Mutating a minibinder against NusG

A phenylalanine on a loop of the bacterial transcription factor NusG offers a binder a broad, oily ring, with an arginine close by. Our starting binder is a helical protein of 78 residues. All structures and outcomes here are computed, with effects inferred by comparing modelled interfaces, and nothing is measured.

Target sequence: MTDKLWYVIHTYAGQEDKVKTNLLQRIEKMKMDNYIYDIIIPKKKVTEYKNKKKKEVEKRIYPGYVMVEMILSDDSWFVVRNTPGVTGFIGLGNKPTPLSDKEVQNIFEQIGHGTKQKKIDFELNVGQKAKITDGPFEDFVGTISDINTEKQVVKVKLKIFGRETLVELDFSQVEEA

Starting binder: GRSFKEIIEELPEELVKELRELAKEVKNMSEEEREKFAEKYVEKILDKYGGIGVYAILAQLFFGEGRKFRELIELLLQ

Backbone model:
Amino acid sequence: MTDKLWYVIHTYAGQEDKVKTNLLQRIEKMKMDNYIYDIIIPKKKVTEYKNKKKKEVEKRIYPGYVMVEMILSDDSWFVVRNTPGVTGFIGLGNKPTPLSDKEVQNIFEQIGHGTKQKKIDFELNVGQKAKITDGPFEDFVGTISDINTEKQVVKVKLKIFGRETLVELDFSQVEEA
Amino acid sequence: GRSFKEIIEELPEELVKELRELAKEVKNMSEEEREKFAEKYVEKILDKYGGIGVYAILAQLFFGEGRKFRELIELLLQ
Repeated sequence: MTDKLWYVIHTYAGQEDKVKTNLLQRIEKMKMDNYIYDIIIPKKKVTEYKNKKKKEVEKRIYPGYVMVEMILSDDSWFVVRNTPGVTGFIGLGNKPTPLSDKEVQNIFEQIGHGTKQKKIDFELNVGQKAKITDGPFEDFVGTISDINTEKQVVKVKLKIFGRETLVELDFSQVEEA
Repeated sequence: GRSFKEIIEELPEELVKELRELAKEVKNMSEEEREKFAEKYVEKILDKYGGIGVYAILAQLFFGEGRKFRELIELLLQ
């Protein structure tokens, strides 16, 4: 069974952002896009006051830990494990243990993203009109020009000001118009 | 995708000033009024400053009807 699951990796203290950058580069270089899908450093937004102004800042919830959404295989394990700054996967013995659905939900609730790790059924087709529900183009309607079910992204063609532009969106950012 | 705040932070100061002046003009206009007003400005801005972020800002300024339009106006005029 080759399910896409969330795993936790440990990093050297303070290296979480560098590890994420290095891993993203290695995923591209080693063509692991179909195995390693997302990299999240658990942070939550907290309100900070600076010169009597409210300012949102992000604070790490679990320093030294990075979440990776991936299909575990010998190849994907090797790519992640050998990324500079990674000290190992969290798990029992030498075997990575994925987070349970409940653990994932709890972590995402703490970071304020909710529980959007379910696979989204995308029922729209190329050529169909779609309404954009999130992002800078929220509420605009365009025509679906391409669907990538593996990456769960859709390209929507917008025509505004007499110009056509393609906008790439997540499945969650569009709905039937 | 980037938020409007992130997009605006990356734009040339000259363009941001122009966008702020546009926001002052359009905040009290109806959709029809904004559409007519847009004819004067959009081509020049897109030709000079291009890019998807600028396109999104102009789309919301001149055709936006909801939350993102209001957020953009507040951001530009604060």

That phenylalanine is the target's F161, and the arginine is R163. The site also includes hydrophobic P136, F137, F140 and I160, and acidic D134, E138 and D139. Every mutation is in the binder and is made on the running best, initially the starting design.

The first design is L46V, at a helix 3 leucine that rests against target R163. The variant shows poorer predicted binding. It has no reliable pose to inspect, but valine is shorter and less suited to helices, so it may fail to reach the arginine's aliphatic stem.

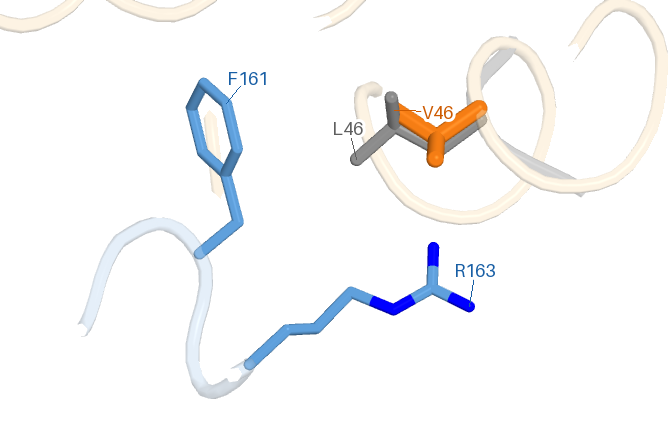
L46V beside target F161 and R163, with the old side chain gray, the new one orange and target residues blue. Each close-up shows one of several predicted models, with close polar atoms joined by dashes; a bond that most other predictions lack is treated as absent in the text.

F63L changes a helix 4 ring lying against target F140, I160 and F161. Relative to the running best, it seems to favor complex formation in the model. Leucine keeps F140 and F161 while giving up I160, and perhaps fits more easily between the target's rings. F63L is carried forward.

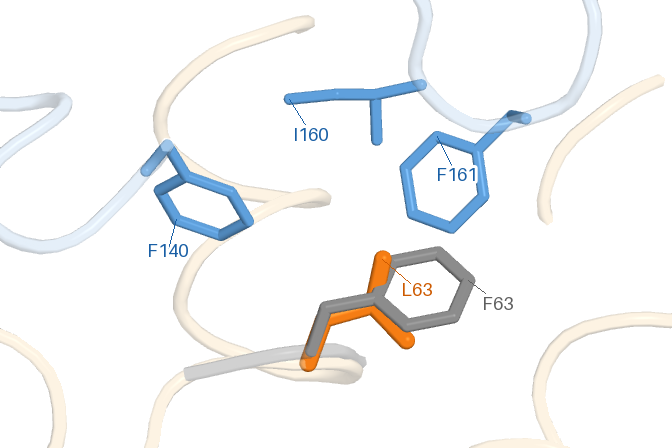
F63L with target F140, I160 and F161.

Next is F4Y+I7L+Y55R+L58M. Binder F4 and I7 touch target P136, and L58 touches F161. Y55 lies against F137, I160 and T165 and hydrogen bonds to the backbone of I160 and R163. The set is worth a look, because it greatly impairs predicted binding. No dependable pose emerges. Placing arginine among hydrophobic residues and near R163 could be costly, but the mutations cannot be separated.

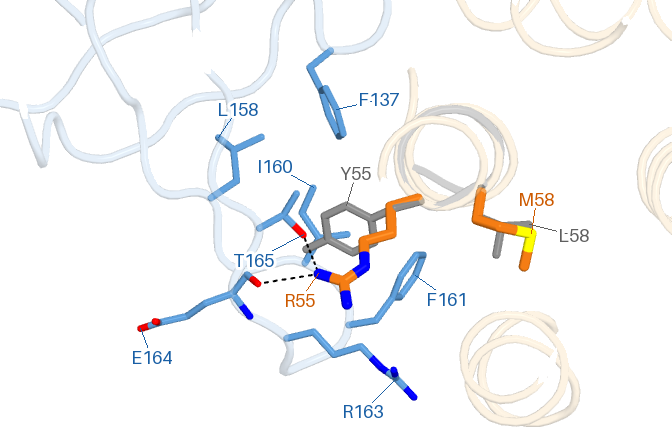
Y55R and L58M with target residues including F137, I160, F161 and R163.

In F4Q+E43P+G64W+K68S, binder F4 contacts target P136, K68 contacts G135 and E138, and E43 and G64 graze R163 and F140, respectively. The predicted complex is likely much looser than with the running best, and its pose is uncertain. Proline may disrupt helix 3, tryptophan may crowd the loop, or the smaller polar residues may sacrifice packing.

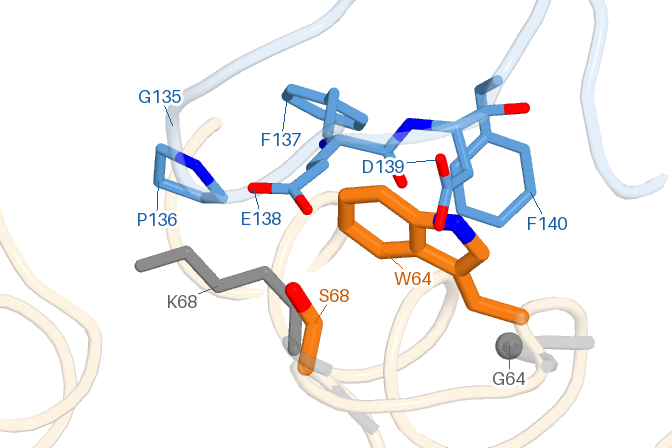
G64W and K68S, laid onto the earlier design's pose, with target G135 through F140.

A59G removes a helix 4 methyl group nestled against target F140 and I160. What it produces is weaker predicted binding. Glycine only brushes F140, I160 and F161, although binder Y55 gains contact with R163. The methyl probably fills a small hollow and steadies the helix.

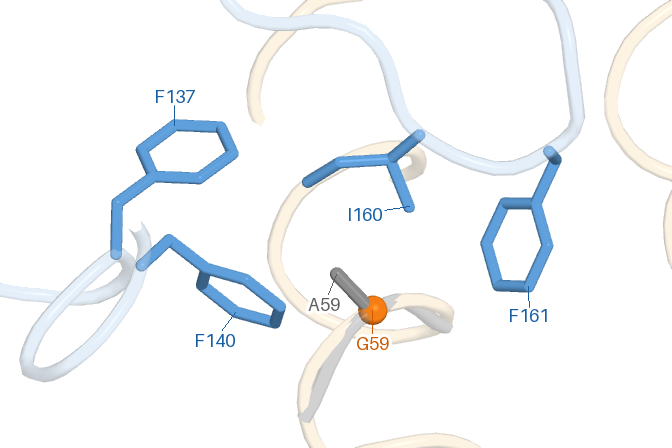
A59G with target F137, F140, I160 and F161.

L63W enlarges the leucine sitting against target F140 and F161. This variant shows far poorer predicted binding, with no trustworthy pose. Since leucine outperforms phenylalanine and tryptophan trails both, space here appears limited.

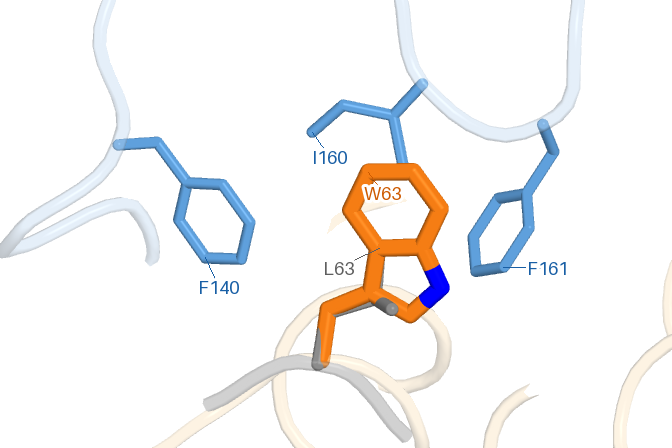
L63W with target F140, I160 and F161.

Now consider R2L+I7V+D47A+I52F. Binder R2 skims target P136, I7 packs against it, D47 forms a salt bridge with R163, and I52 meets F137 and T165. Relative to the running best, the combination seems to disfavor the modelled complex. L2 settles onto P136, F52 keeps the same partners and A59 gains F137, but V7 and A47 lose steady contact. The lost packing and charge pairing may outweigh the gains.

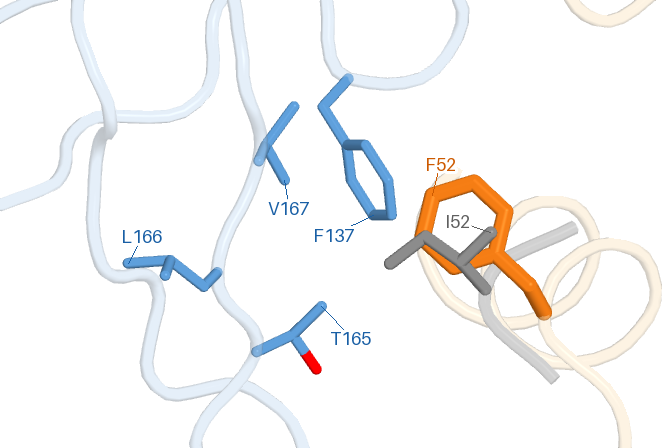
I52F with target F137, T165, L166 and V167.

In E25K+A38Y+E43Q+L77A, binder A38 and E43 lightly touch target F161 and R163, respectively, while the others make no steady contact. The set is worth a look, because it hardly moves predicted binding. Y38 packs against F161, and Q43 hydrogen bonds to R163 and the F161 backbone. These added contacts bring no clear net gain, and the running best stands.

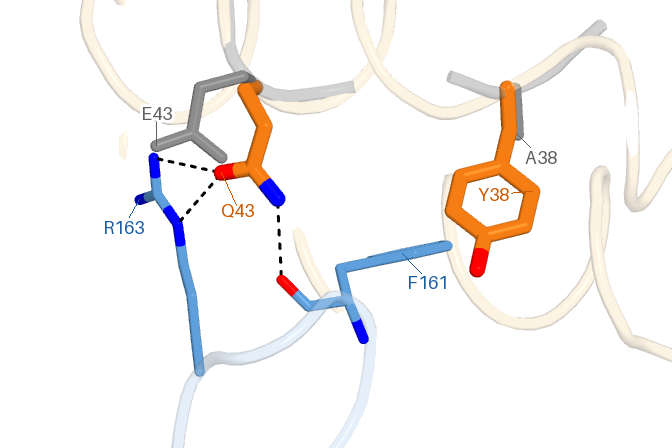
E43Q and A38Y with target F161 and R163.

F4A removes the helix 1 ring that covers target P136. The predicted complex is likely much looser than with the running best. The model cannot place the binder with confidence, suggesting that a methyl group is too small to cover the proline.

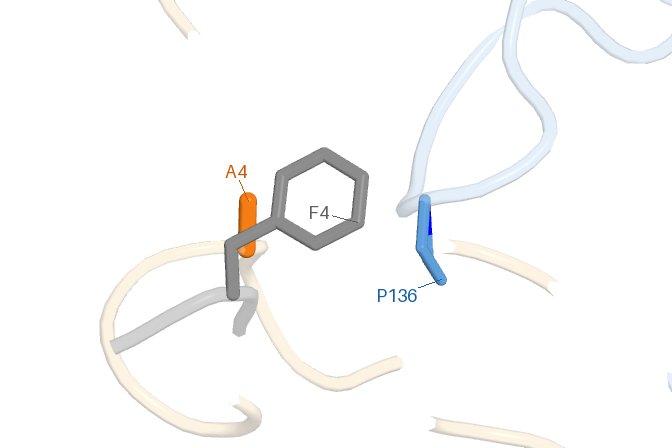
F4A with target P136.

Next comes F37V+E43D+Y55T+E74R. Binder F37 and E74 have no steady target partner, E43 grazes R163, and Y55 makes the packing and backbone hydrogen bonds described earlier. What this set produces is tighter predicted binding. D43 forms a salt bridge with R163, T55 retains only F137, and L46 gains F161. Removing the bulky tyrosine may let helix 3 engage more closely, though no single mutation can take the credit. All four are carried forward.

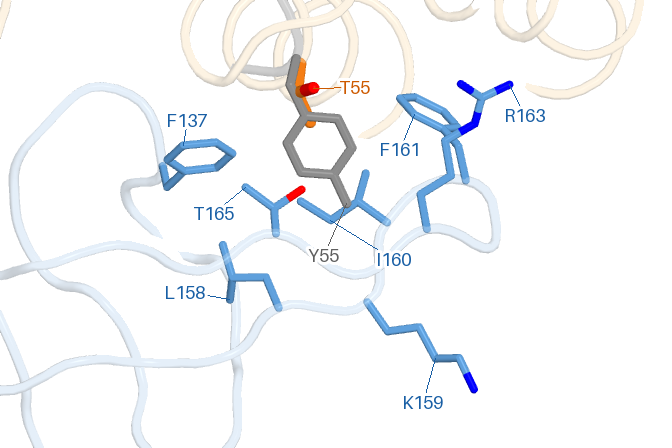
Y55T with target residues including F137, I160, F161, R163 and T165.

In R2L+A56G+Q60F+L63Y, binder R2 skims target P136, A56 rests on P136 and F137, and L63 meets F140 and F161. Q60 touches F140 and hydrogen bonds to the backbone of P136 and E138. The variant shows far poorer predicted binding and lacks a reliable pose. Phenylalanine cannot supply those hydrogen bonds, glycine removes packing, and tyrosine may crowd position 63, so several causes are plausible.

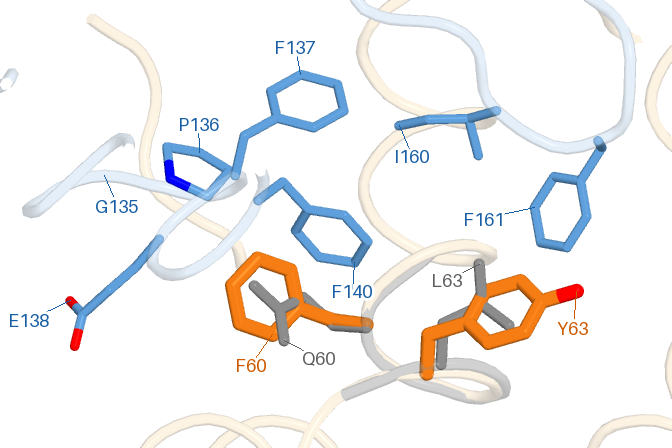
Q60F and L63Y, laid onto the earlier design's pose, with target residues including P136, E138, F140 and F161.

E31L alters a helix 3 glutamate with no steady target contact. Relative to the running best, it seems to favor complex formation in the model. Leucine also stays clear of the target, so the contacts do not explain the gain. E31L is carried forward.

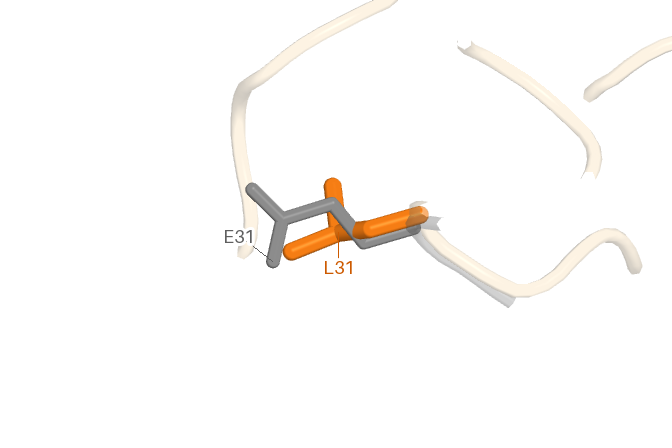
E31L, with no target residue close enough to be drawn.

G1S changes the binder's first residue, which has no lasting target contact. It is worth a look, because it leaves predicted binding about where it was. Serine brushes target G135, P136 and Q173, probably too lightly to matter, and is not kept.

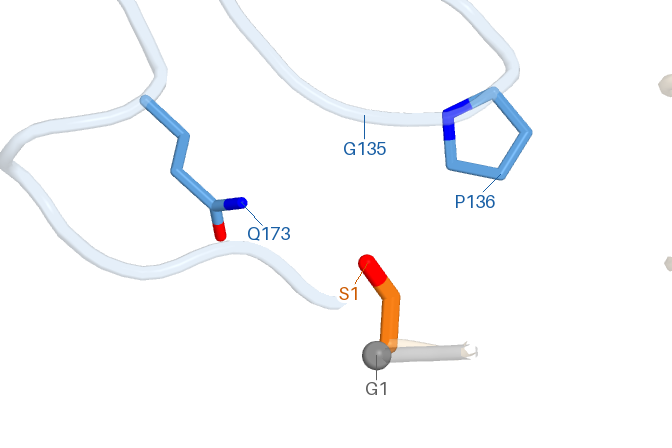
G1S with target G135, P136 and Q173.

F4L returns to the ring over target P136. The predicted complex is likely no different from the running best. Leucine still packs against the proline, so, given the alanine result, hydrophobic bulk seems to matter more than aromaticity. The running best keeps F4.

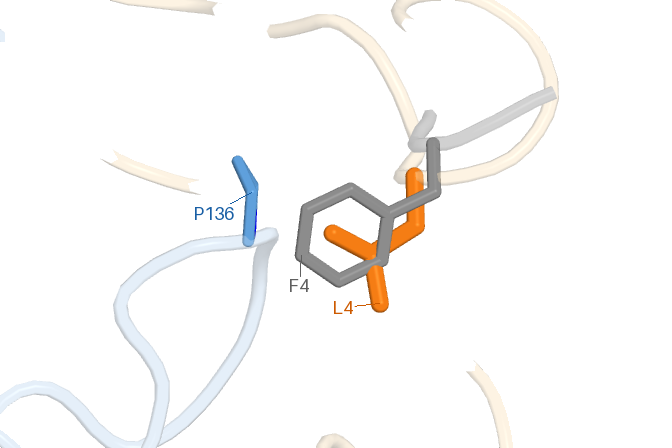
F4L with target P136.

G66Q replaces a loop glycine that just reaches target D139. What it produces is weaker predicted binding. Glutamine packs against D139, but neighboring binder R67 loses its salt bridge to D134 and its packing against E138. Glycine may allow a turn that positions this arginine.

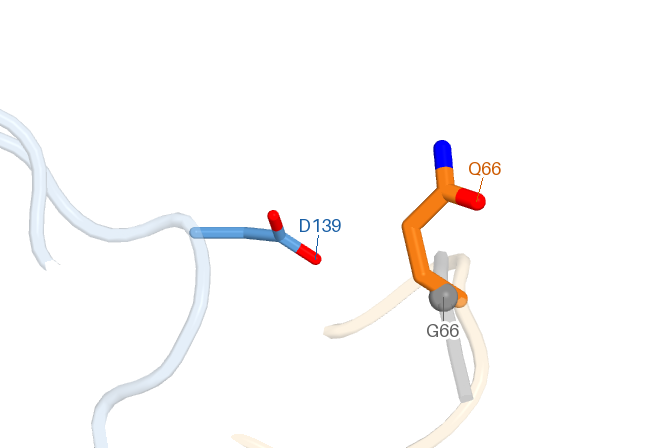
G66Q with target D139.

L19I changes a helix 2 residue without steady target contact. The variant shows essentially unchanged predicted binding. Isoleucine makes no steady contact either, as might be expected of a conservative swap away from the interface, and it is not kept.

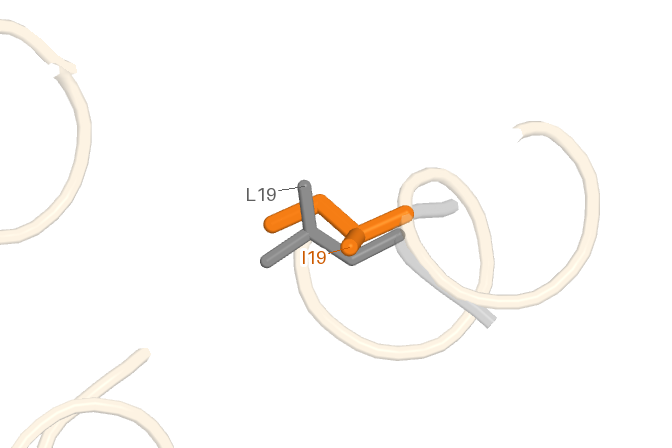
L19I, with no target residue close enough to be drawn.

L58K puts a charge where helix 4 packs against target F161. Relative to the running best, it seems to disfavor the modelled complex strongly. Lysine barely reaches the ring, and binder D47 loses its salt bridge to R163. The charge probably disturbs both the hydrophobic cluster and the nearby ion pair.

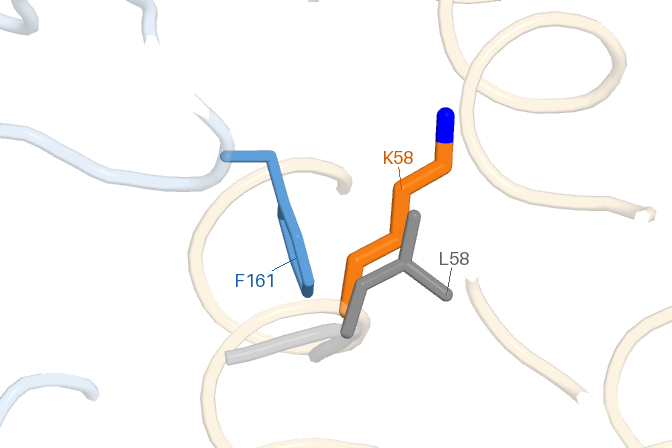
L58K with target F161.

The best design overall carries E31L+F37V+E43D+Y55T+F63L+E74R. It has a confidently modelled interface and is predicted to bind far better than the starting design.

Final binder: GRSFKEIIEELPEELVKELRELAKEVKNMSLEEREKVAEKYVDKILDKYGGIGVTAILAQLFLGEGRKFRELIRLLLQ

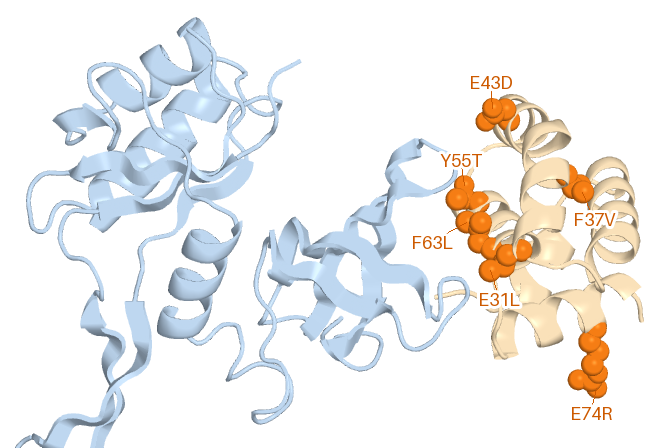
The final complex, with the target pale blue, the binder pale orange and side chains that differ from the start as orange spheres.

For this target, the predictions favor a hydrophobic cradle around F161, built from binder V42, L46, L58, F62 and L63. They favor small alanine at 59 against target F140 and I160, and a sizeable hydrophobic residue, phenylalanine or leucine, at 4 over P136, supported by I7. Binder I52, T55 and A56 cover target F137, although these positions were never tested singly.

Around that core, the favored design pairs binder D43 and D47 with target R163, and binder R67 with target D134 and E138. Binder Q60 hydrogen bonds to the target backbone, and K68 rests against G135 and E138. The predictions argue against a positive charge at 58, large rings at 63, valine at 46, alanine at 4, glycine at 59, and glutamine in place of glycine at 66.